Target, a RelE/StbE family addiction module toxin from Nitrososphaerota: MAYNIFLTDFAKKQLAKLDKQIAKRITKKLHEISSDPFLYVSKLVGQELYKLRVGDYRVLMTIQQDKLIIIVVEIRHRRNVY

Starting binder, a nanobody: QVQLQESGGGLVQAGGSLRLSCTTSGRTSSINSMSWFRQAPGEEREFVGAILLVVDYTYYADSVKGRFTISRDNAKNTFYLQMNSLKTEDTAVYYCAASTSNRLSSSPSAYDYWGQGTQVTVSS

The predicted pose of the binder on its target:
């Protein structure tokens, strides 16, 4: 049973600005985890956000387990986290 | 509003090929995700494949992966499903569907606009 993945307008704009191969790699990884995202993500301390690592990028999302919804809110480069 | 119309269905021998079209009209610039589904008699609607337009990322059900390809022609506001190496199990009514949201989903509930469907029949 796969999660529905929704990208916010902000995350969509970030994807559109990335190198095409990087954007496709991130999108492919999101698709791959959609059947069981909790095997792949880690929870950010003190927040209701989850982080998925894709190479040098971190994909930040919320996960509504009861509705099987993932909302991708932001994509950050590794050097811009913390 | 967005309107969708499928075409290109028909009768084809097993091993053959067929290309379906999904022509879009109305507020077509608002479409961010598009998909193909199919339904055989007595079965639930089955995901075939989809495209997320911001990155042109396509993905497919395992049963059709490697045989079916989604493409688009923006000038014609048309999406295509190229079906190769057809099998009798591919016999179904094929639907195109669209969402104005940026979605990665294989669920029919993720898509708000639907065509009326086109019949594909694969004979042995």

The site combines a target strand, N4 to L7, with a helical surface running from K12 to H31. The binder's CDR3 loop pairs with the strand through backbone hydrogen bonds, while CDR2 lies against the helices. Numbering is sequential along each chain, not an antibody scheme.

Every structure and outcome here reflects a computed view of the interface, not a lab measurement. Each step edits the best binder so far, called the reference.

## Step 1: Positions 55, 57 and 103

Q: How do V55Y, Y57R and R103W change predicted affinity? V55 touches target L15, A23 and T27, Y57 touches target T27, K28 and H31, and R103 grazes the strand.

A: Predicted affinity falls sharply. No reliable pose emerges, so contacts cannot show which edit is responsible.

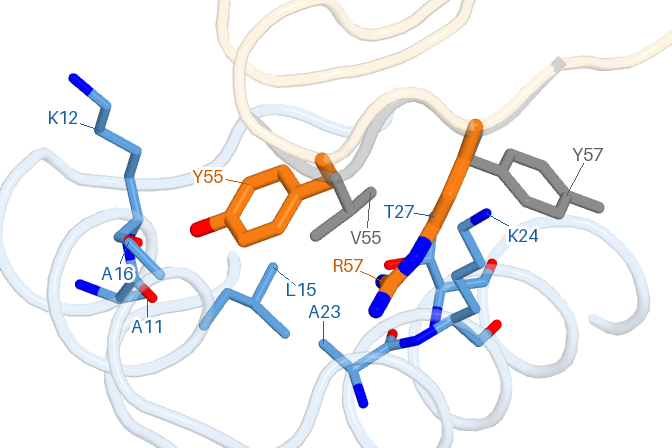
Y57R and V55Y are overlaid on the reference pose near target L15, A23 and T27, with old side chains gray, new ones orange and target residues blue. Each close-up shows one of several predicted models, with close polar atoms joined by dashes; the discussion ignores those that don't recur across predictions.

## Step 2: Positions 103 and 104

Q: Does the R103F, L104F variant retain less predicted affinity than the reference? R103 grazes target I5 and F6, while L104 rests against target I5, T27 and H31.

A: No, it is predicted to retain about the same, and the reference stays. F103 meets target F6, and F104 adds target L30 while keeping its backbone bond to I5. The rings seem to fit without offering a net benefit.

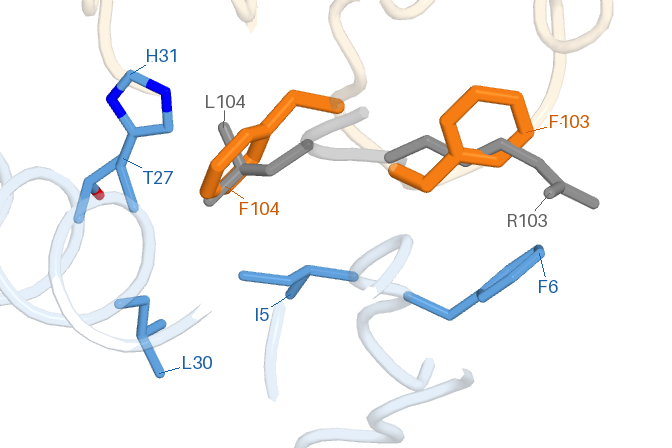
R103F and L104F appear with target I5, F6, T27, L30 and H31.

## Step 3: Positions 52, 57 and 104

Q: What is the verdict on L52W, Y57T and L104F: tighter, looser or the same? L52 skims target L7 and T27, Y57 hydrogen-bonds to target H31, and L104 bridges strand and helix.

A: Much looser, the prediction says, with no dependable pose. Since step 2 tolerates F104, suspicion falls on the other edits.

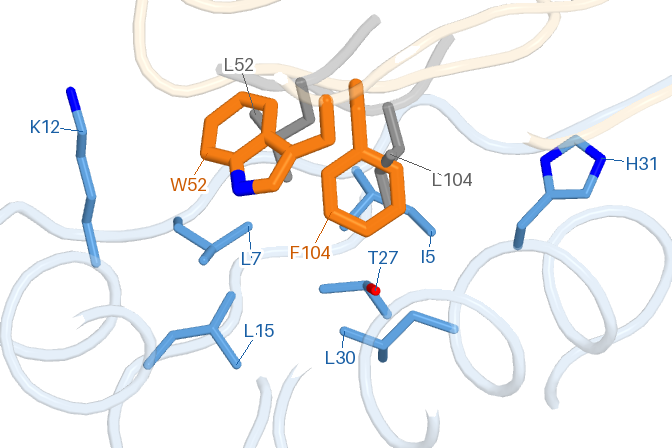
L104F and L52W are shown among target I5, L7, T27 and H31.

## Step 4: Position 102

Q: Does N102Y leave the binder holding the target better or worse? N102 pairs with the backbone of target L7 and touches target L7 and K12.

A: Predicted binding is worse. Y102 keeps those contacts and also reaches target L15, so the contacts do not explain the loss.

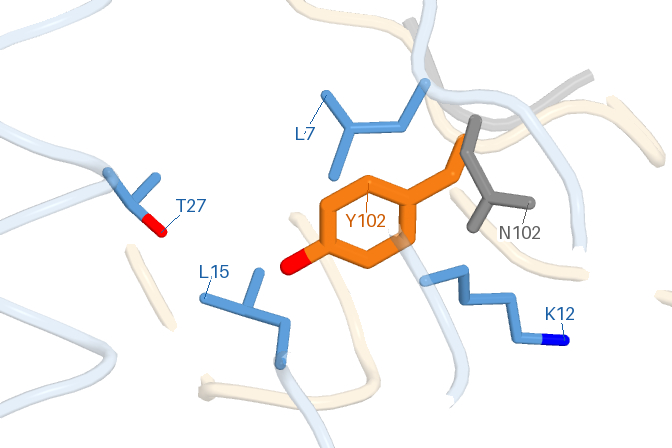
N102Y is drawn beside target L7, K12 and L15.

## Step 5: Positions 52 and 106

Q: Would L52N and S106W disrupt binding? L52 lightly brushes target L7 and T27, and S106 has no lasting contact.

A: Yes, modelled binding is badly disrupted, and the pose is uncertain. A polar residue at 52 might unsettle CDR2, or tryptophan might crowd the interface, but neither is tested alone.

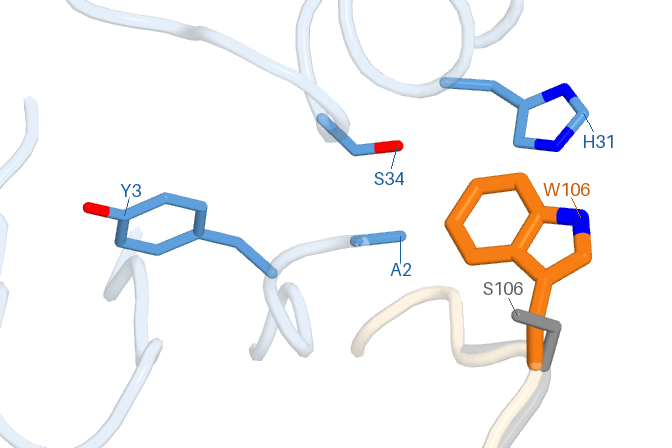
S106W is overlaid on the reference pose near target A2, Y3, H31 and S34.

## Step 6: Positions 52, 55 and 104

Q: L52F, V55W and L104Y: good idea or bad idea for binding? All three old residues lie by target T27, with V55 also against target L15 and A23, and L104 against target I5 and H31.

A: Bad idea, as predicted binding drops steeply. There is no trustworthy pose, though three larger rings may overfill this shared space.

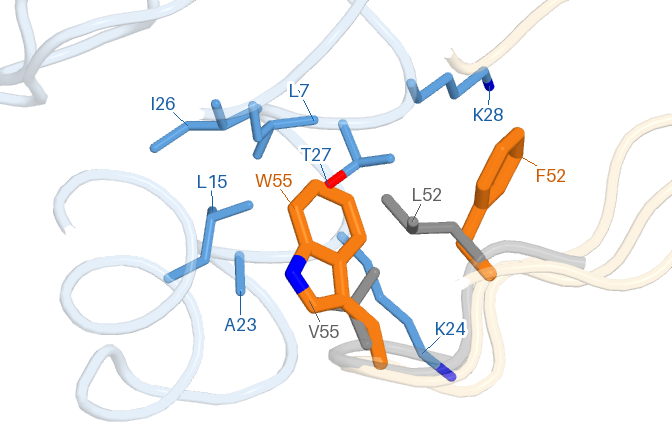
V55W and L52F are overlaid on the reference pose near target L7, L15, A23 and T27.

## Step 7: Positions 55, 101 and 107

Q: What happens to predicted affinity with V55S, S101N and S107Y? V55 sits against target L15, A23 and T27, S101 touches target F6, and S107 grazes target N4.

A: Predicted affinity rises, and this becomes the reference. S55 hydrogen-bonds to target T27, while Y107 lies against target N4 and hydrogen-bonds to the A2 backbone. Binder D56 gains a salt bridge to target K20, and N101 has no stable contact. The new polar pairings plausibly help, but no single edit can take the credit.

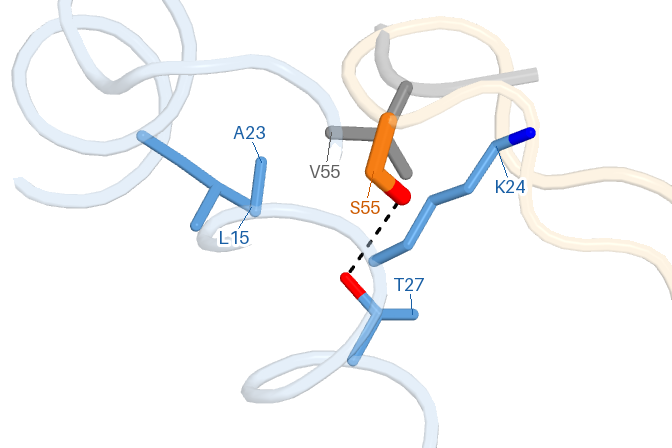
V55S appears with target L15, A23, K24 and T27.

## Step 8: Position 102

Q: Does N102Y retain less predicted affinity than this new reference? Here N102 pairs with target L7 and touches target K12.

A: Yes, it is predicted to retain far less. Y102 keeps the backbone bond and lies against target L7, D9 and K12. As in step 4, extra contact brings no reward, perhaps because this position suits a small polar side chain.

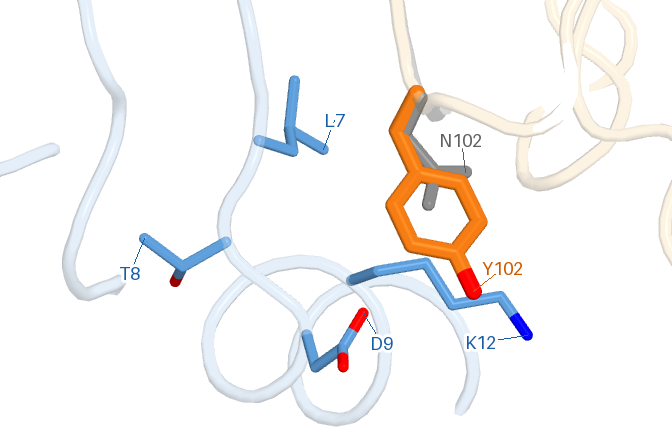
N102Y is shown beside target L7, T8, D9 and K12.

## Step 9: Position 52

Q: Is binding tighter, looser or the same with L52I? L52 only skims target L7 and T27.

A: Looser, by prediction. I52 settles against target T27, but binder L104 loses its packing with target I5 and T27, and binder V54 loses target K12. Although binder N102 gains hydrogen bonds, branching nearer the backbone may displace useful neighbours.

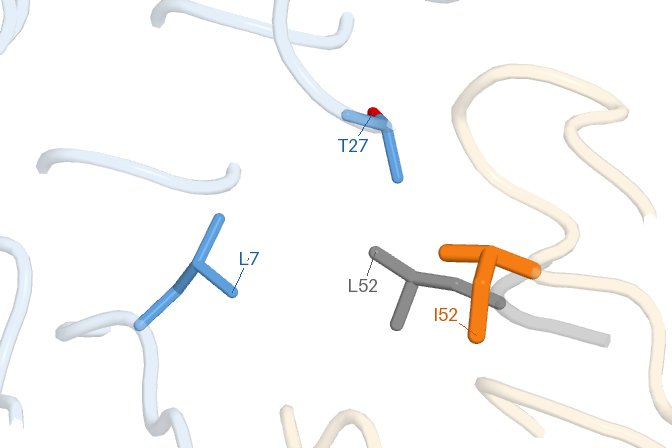
L52I is drawn with target L7 and T27.

## Step 10: Position 59

Q: Does Y59N leave the binder gripping the target better or worse than the reference does? Y59 leans on target H31.

A: Predicted binding is far worse. N59 still touches target H31 and even hydrogen-bonds to it, which suggests that a small amide cannot replace the broad aromatic surface.

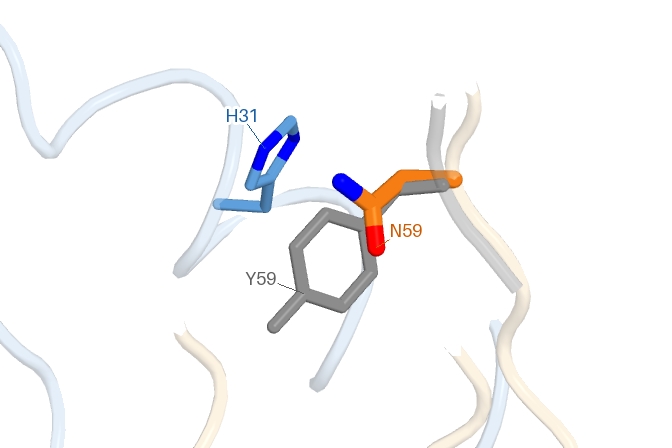
Y59N appears beside target H31.

## Step 11: Positions 103 and 105

Q: Would R103N and S105H disrupt binding? R103 brushes target I5 and F6, and S105 hydrogen-bonds to target N4.

A: Yes, computed binding weakens. N103 meets target F6, and H105 keeps the hydrogen bond while pressing against target N4, which binder Y107 no longer rests on. Histidine may compete with that tyrosine for room, though the edits are not separated.

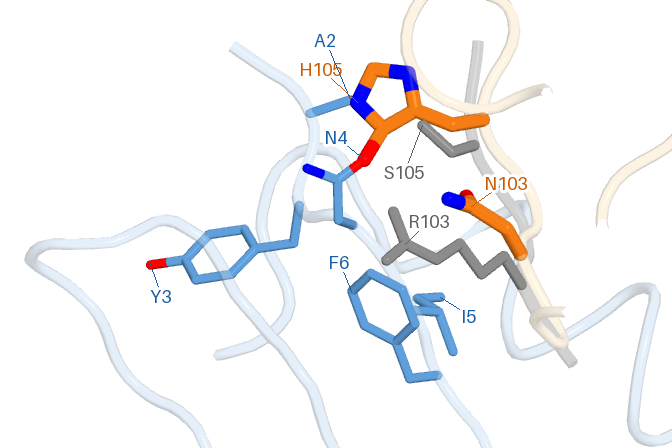
S105H and R103N are shown along target A2 to F6.

## Step 12: Positions 57 and 102

Q: Are Y57F and N102Y a good or bad idea for binding? Y57 covers target T27, K28 and H31, hydrogen-bonding to the last, and N102 contacts target L7 and K12.

A: A bad idea, since predicted binding drops. F57 loses the hydrogen bond but adds target K24, and Y102 sits as in step 8. The loss is milder than with N102Y alone there, hinting that the Y57 hydroxyl is dispensable.

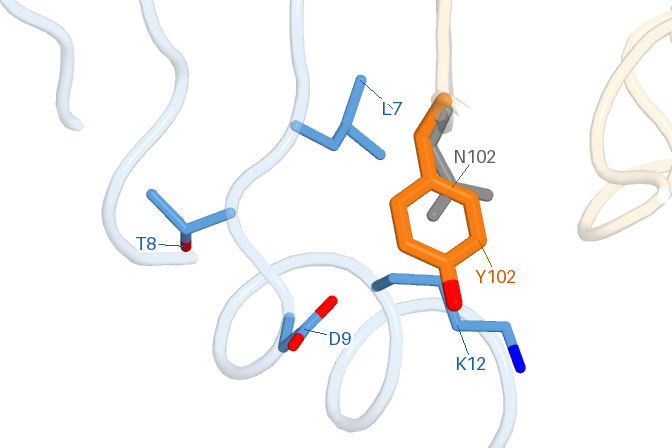
N102Y is drawn near target L7, T8, D9 and K12.

## Step 13: Positions 55, 57 and 104

Q: How does predicted affinity respond to S55V, Y57Q and L104Y? S55 and Y57 hydrogen-bond to target T27 and H31 respectively, and L104 touches target I5 and T27.

A: Predicted affinity plunges, leaving no credible pose to interpret. Steps 1 and 3 also remove the ring at 57 and fare similarly, though always alongside other edits.

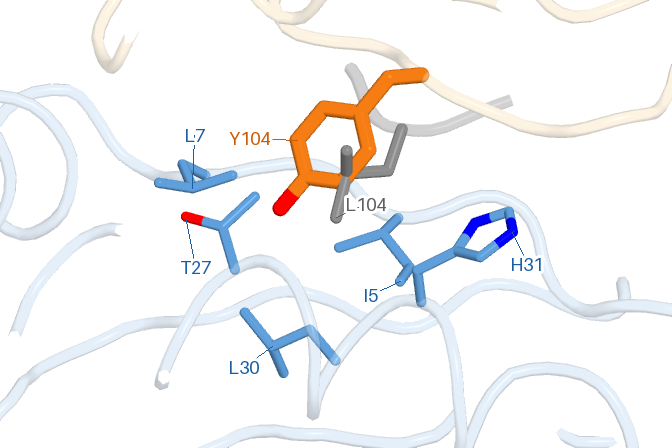
L104Y appears among target I5, L7, T27, L30 and H31.

## Step 14: Positions 55 and 103

Q: Does the S55H, R103V variant retain less predicted affinity than the reference? S55 contacts target A23 and T27, while R103 hardly reaches target I5 and F6.

A: No, it is predicted to hold more, and it becomes the reference. V103 rests on target F6. H55 keeps the hydrogen bond to target T27 and adds target L15 and K24, although binder D56 loses its salt bridge. Either edit could explain the gain.

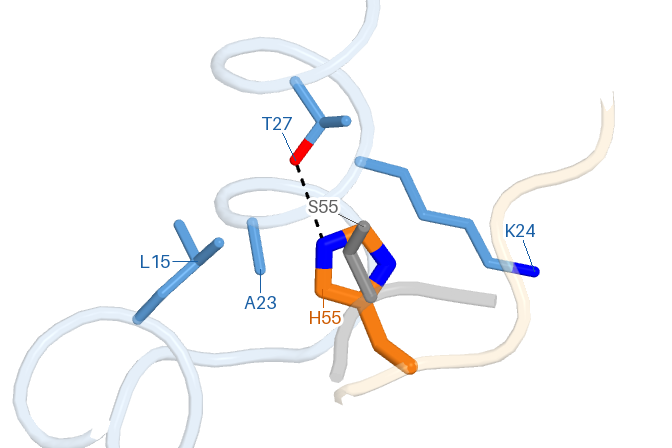
S55H is shown with target L15, A23, K24 and T27.

## Step 15: Position 55

Q: What is the verdict on H55S: tighter, looser or the same? H55 spans target L15, A23, K24 and T27.

A: Tighter, the prediction says, making this the reference. S55 keeps target A23 and the bond to T27, while binder V54 gains target L15, perhaps using the freed space. This design differs from step 7 only by R103V, so that edit earns the credit in step 14, probably because compact, nonpolar valine suits target F6.

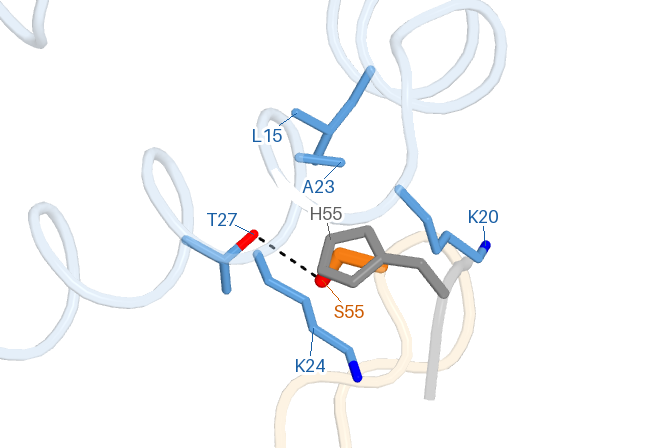
H55S is drawn with target L15, K20, A23, K24 and T27.

## Step 16: Positions 102 and 104

Q: With N102V and L104F, does the binder hold the target better or worse than the reference does? N102 pairs with target L7 and touches K12, while L104 contacts target I5, T27 and H31.

A: Worse, as modelled, so the reference stays. V102 touches target F6 but lacks the backbone bond to L7. F104 trades target T27 for A2 and S34, and binder Y107 loses its bond to target A2. Weakened strand pairing is a plausible cause, though either edit may contribute.

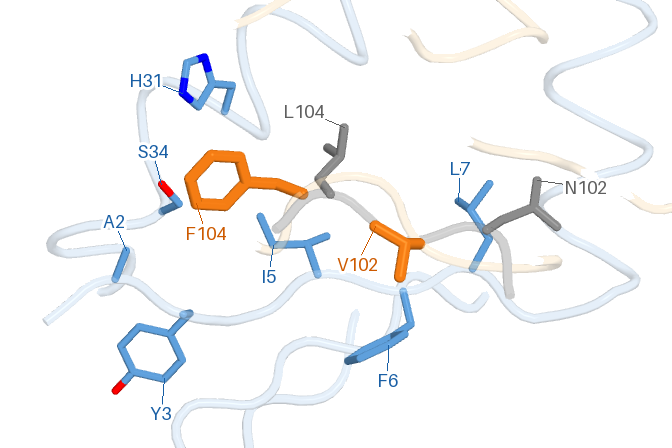
L104F and N102V appear with target A2, I5, F6, L7, H31 and S34.

## What this target wants

The best design comes from step 15. It carries V55S, S101N, R103V and S107Y, and is predicted to bind far better than the start, with a confidently modelled interface.

Final binder: QVQLQESGGGLVQAGGSLRLSCTTSGRTSSINSMSWFRQAPGEEREFVGAILLVSDYTYYADSVKGRFTISRDNAKNTFYLQMNSLKTEDTAVYYCAASTNNVLSSYPSAYDYWGQGTQVTVSS

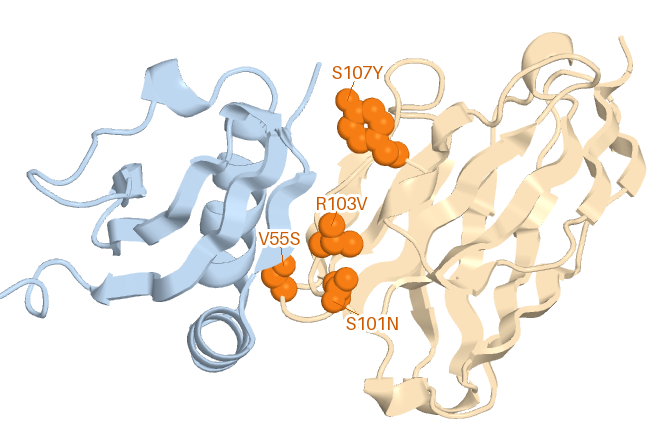
The final complex shows the target in pale blue and the binder in pale orange, with side chains that differ from the start as orange spheres.

Along the strand, the predictions favor backbone pairing of binder N102 with target L7 and binder L104 with target I5. They favor a compact nonpolar residue at 103 against target F6, which binder N101 also touches in the final model. A small polar residue at 105 and tyrosine at 107 engage target N4 and A2, although the edits at 101 and 107 are never tested alone.

On the helices, they favor a small hydrogen-bonding residue at 55 facing target T27, and aromatic rings at 59 and probably 57 around target H31. Binder V54 supplies nonpolar contact with target K12, L15 and A16, and acidic binder D56 pairs with target K20.

The predictions argue against replacing binder L52 or N102, removing those rings, or adding several bulky residues together. On this surface, more contact does not reliably mean tighter predicted binding.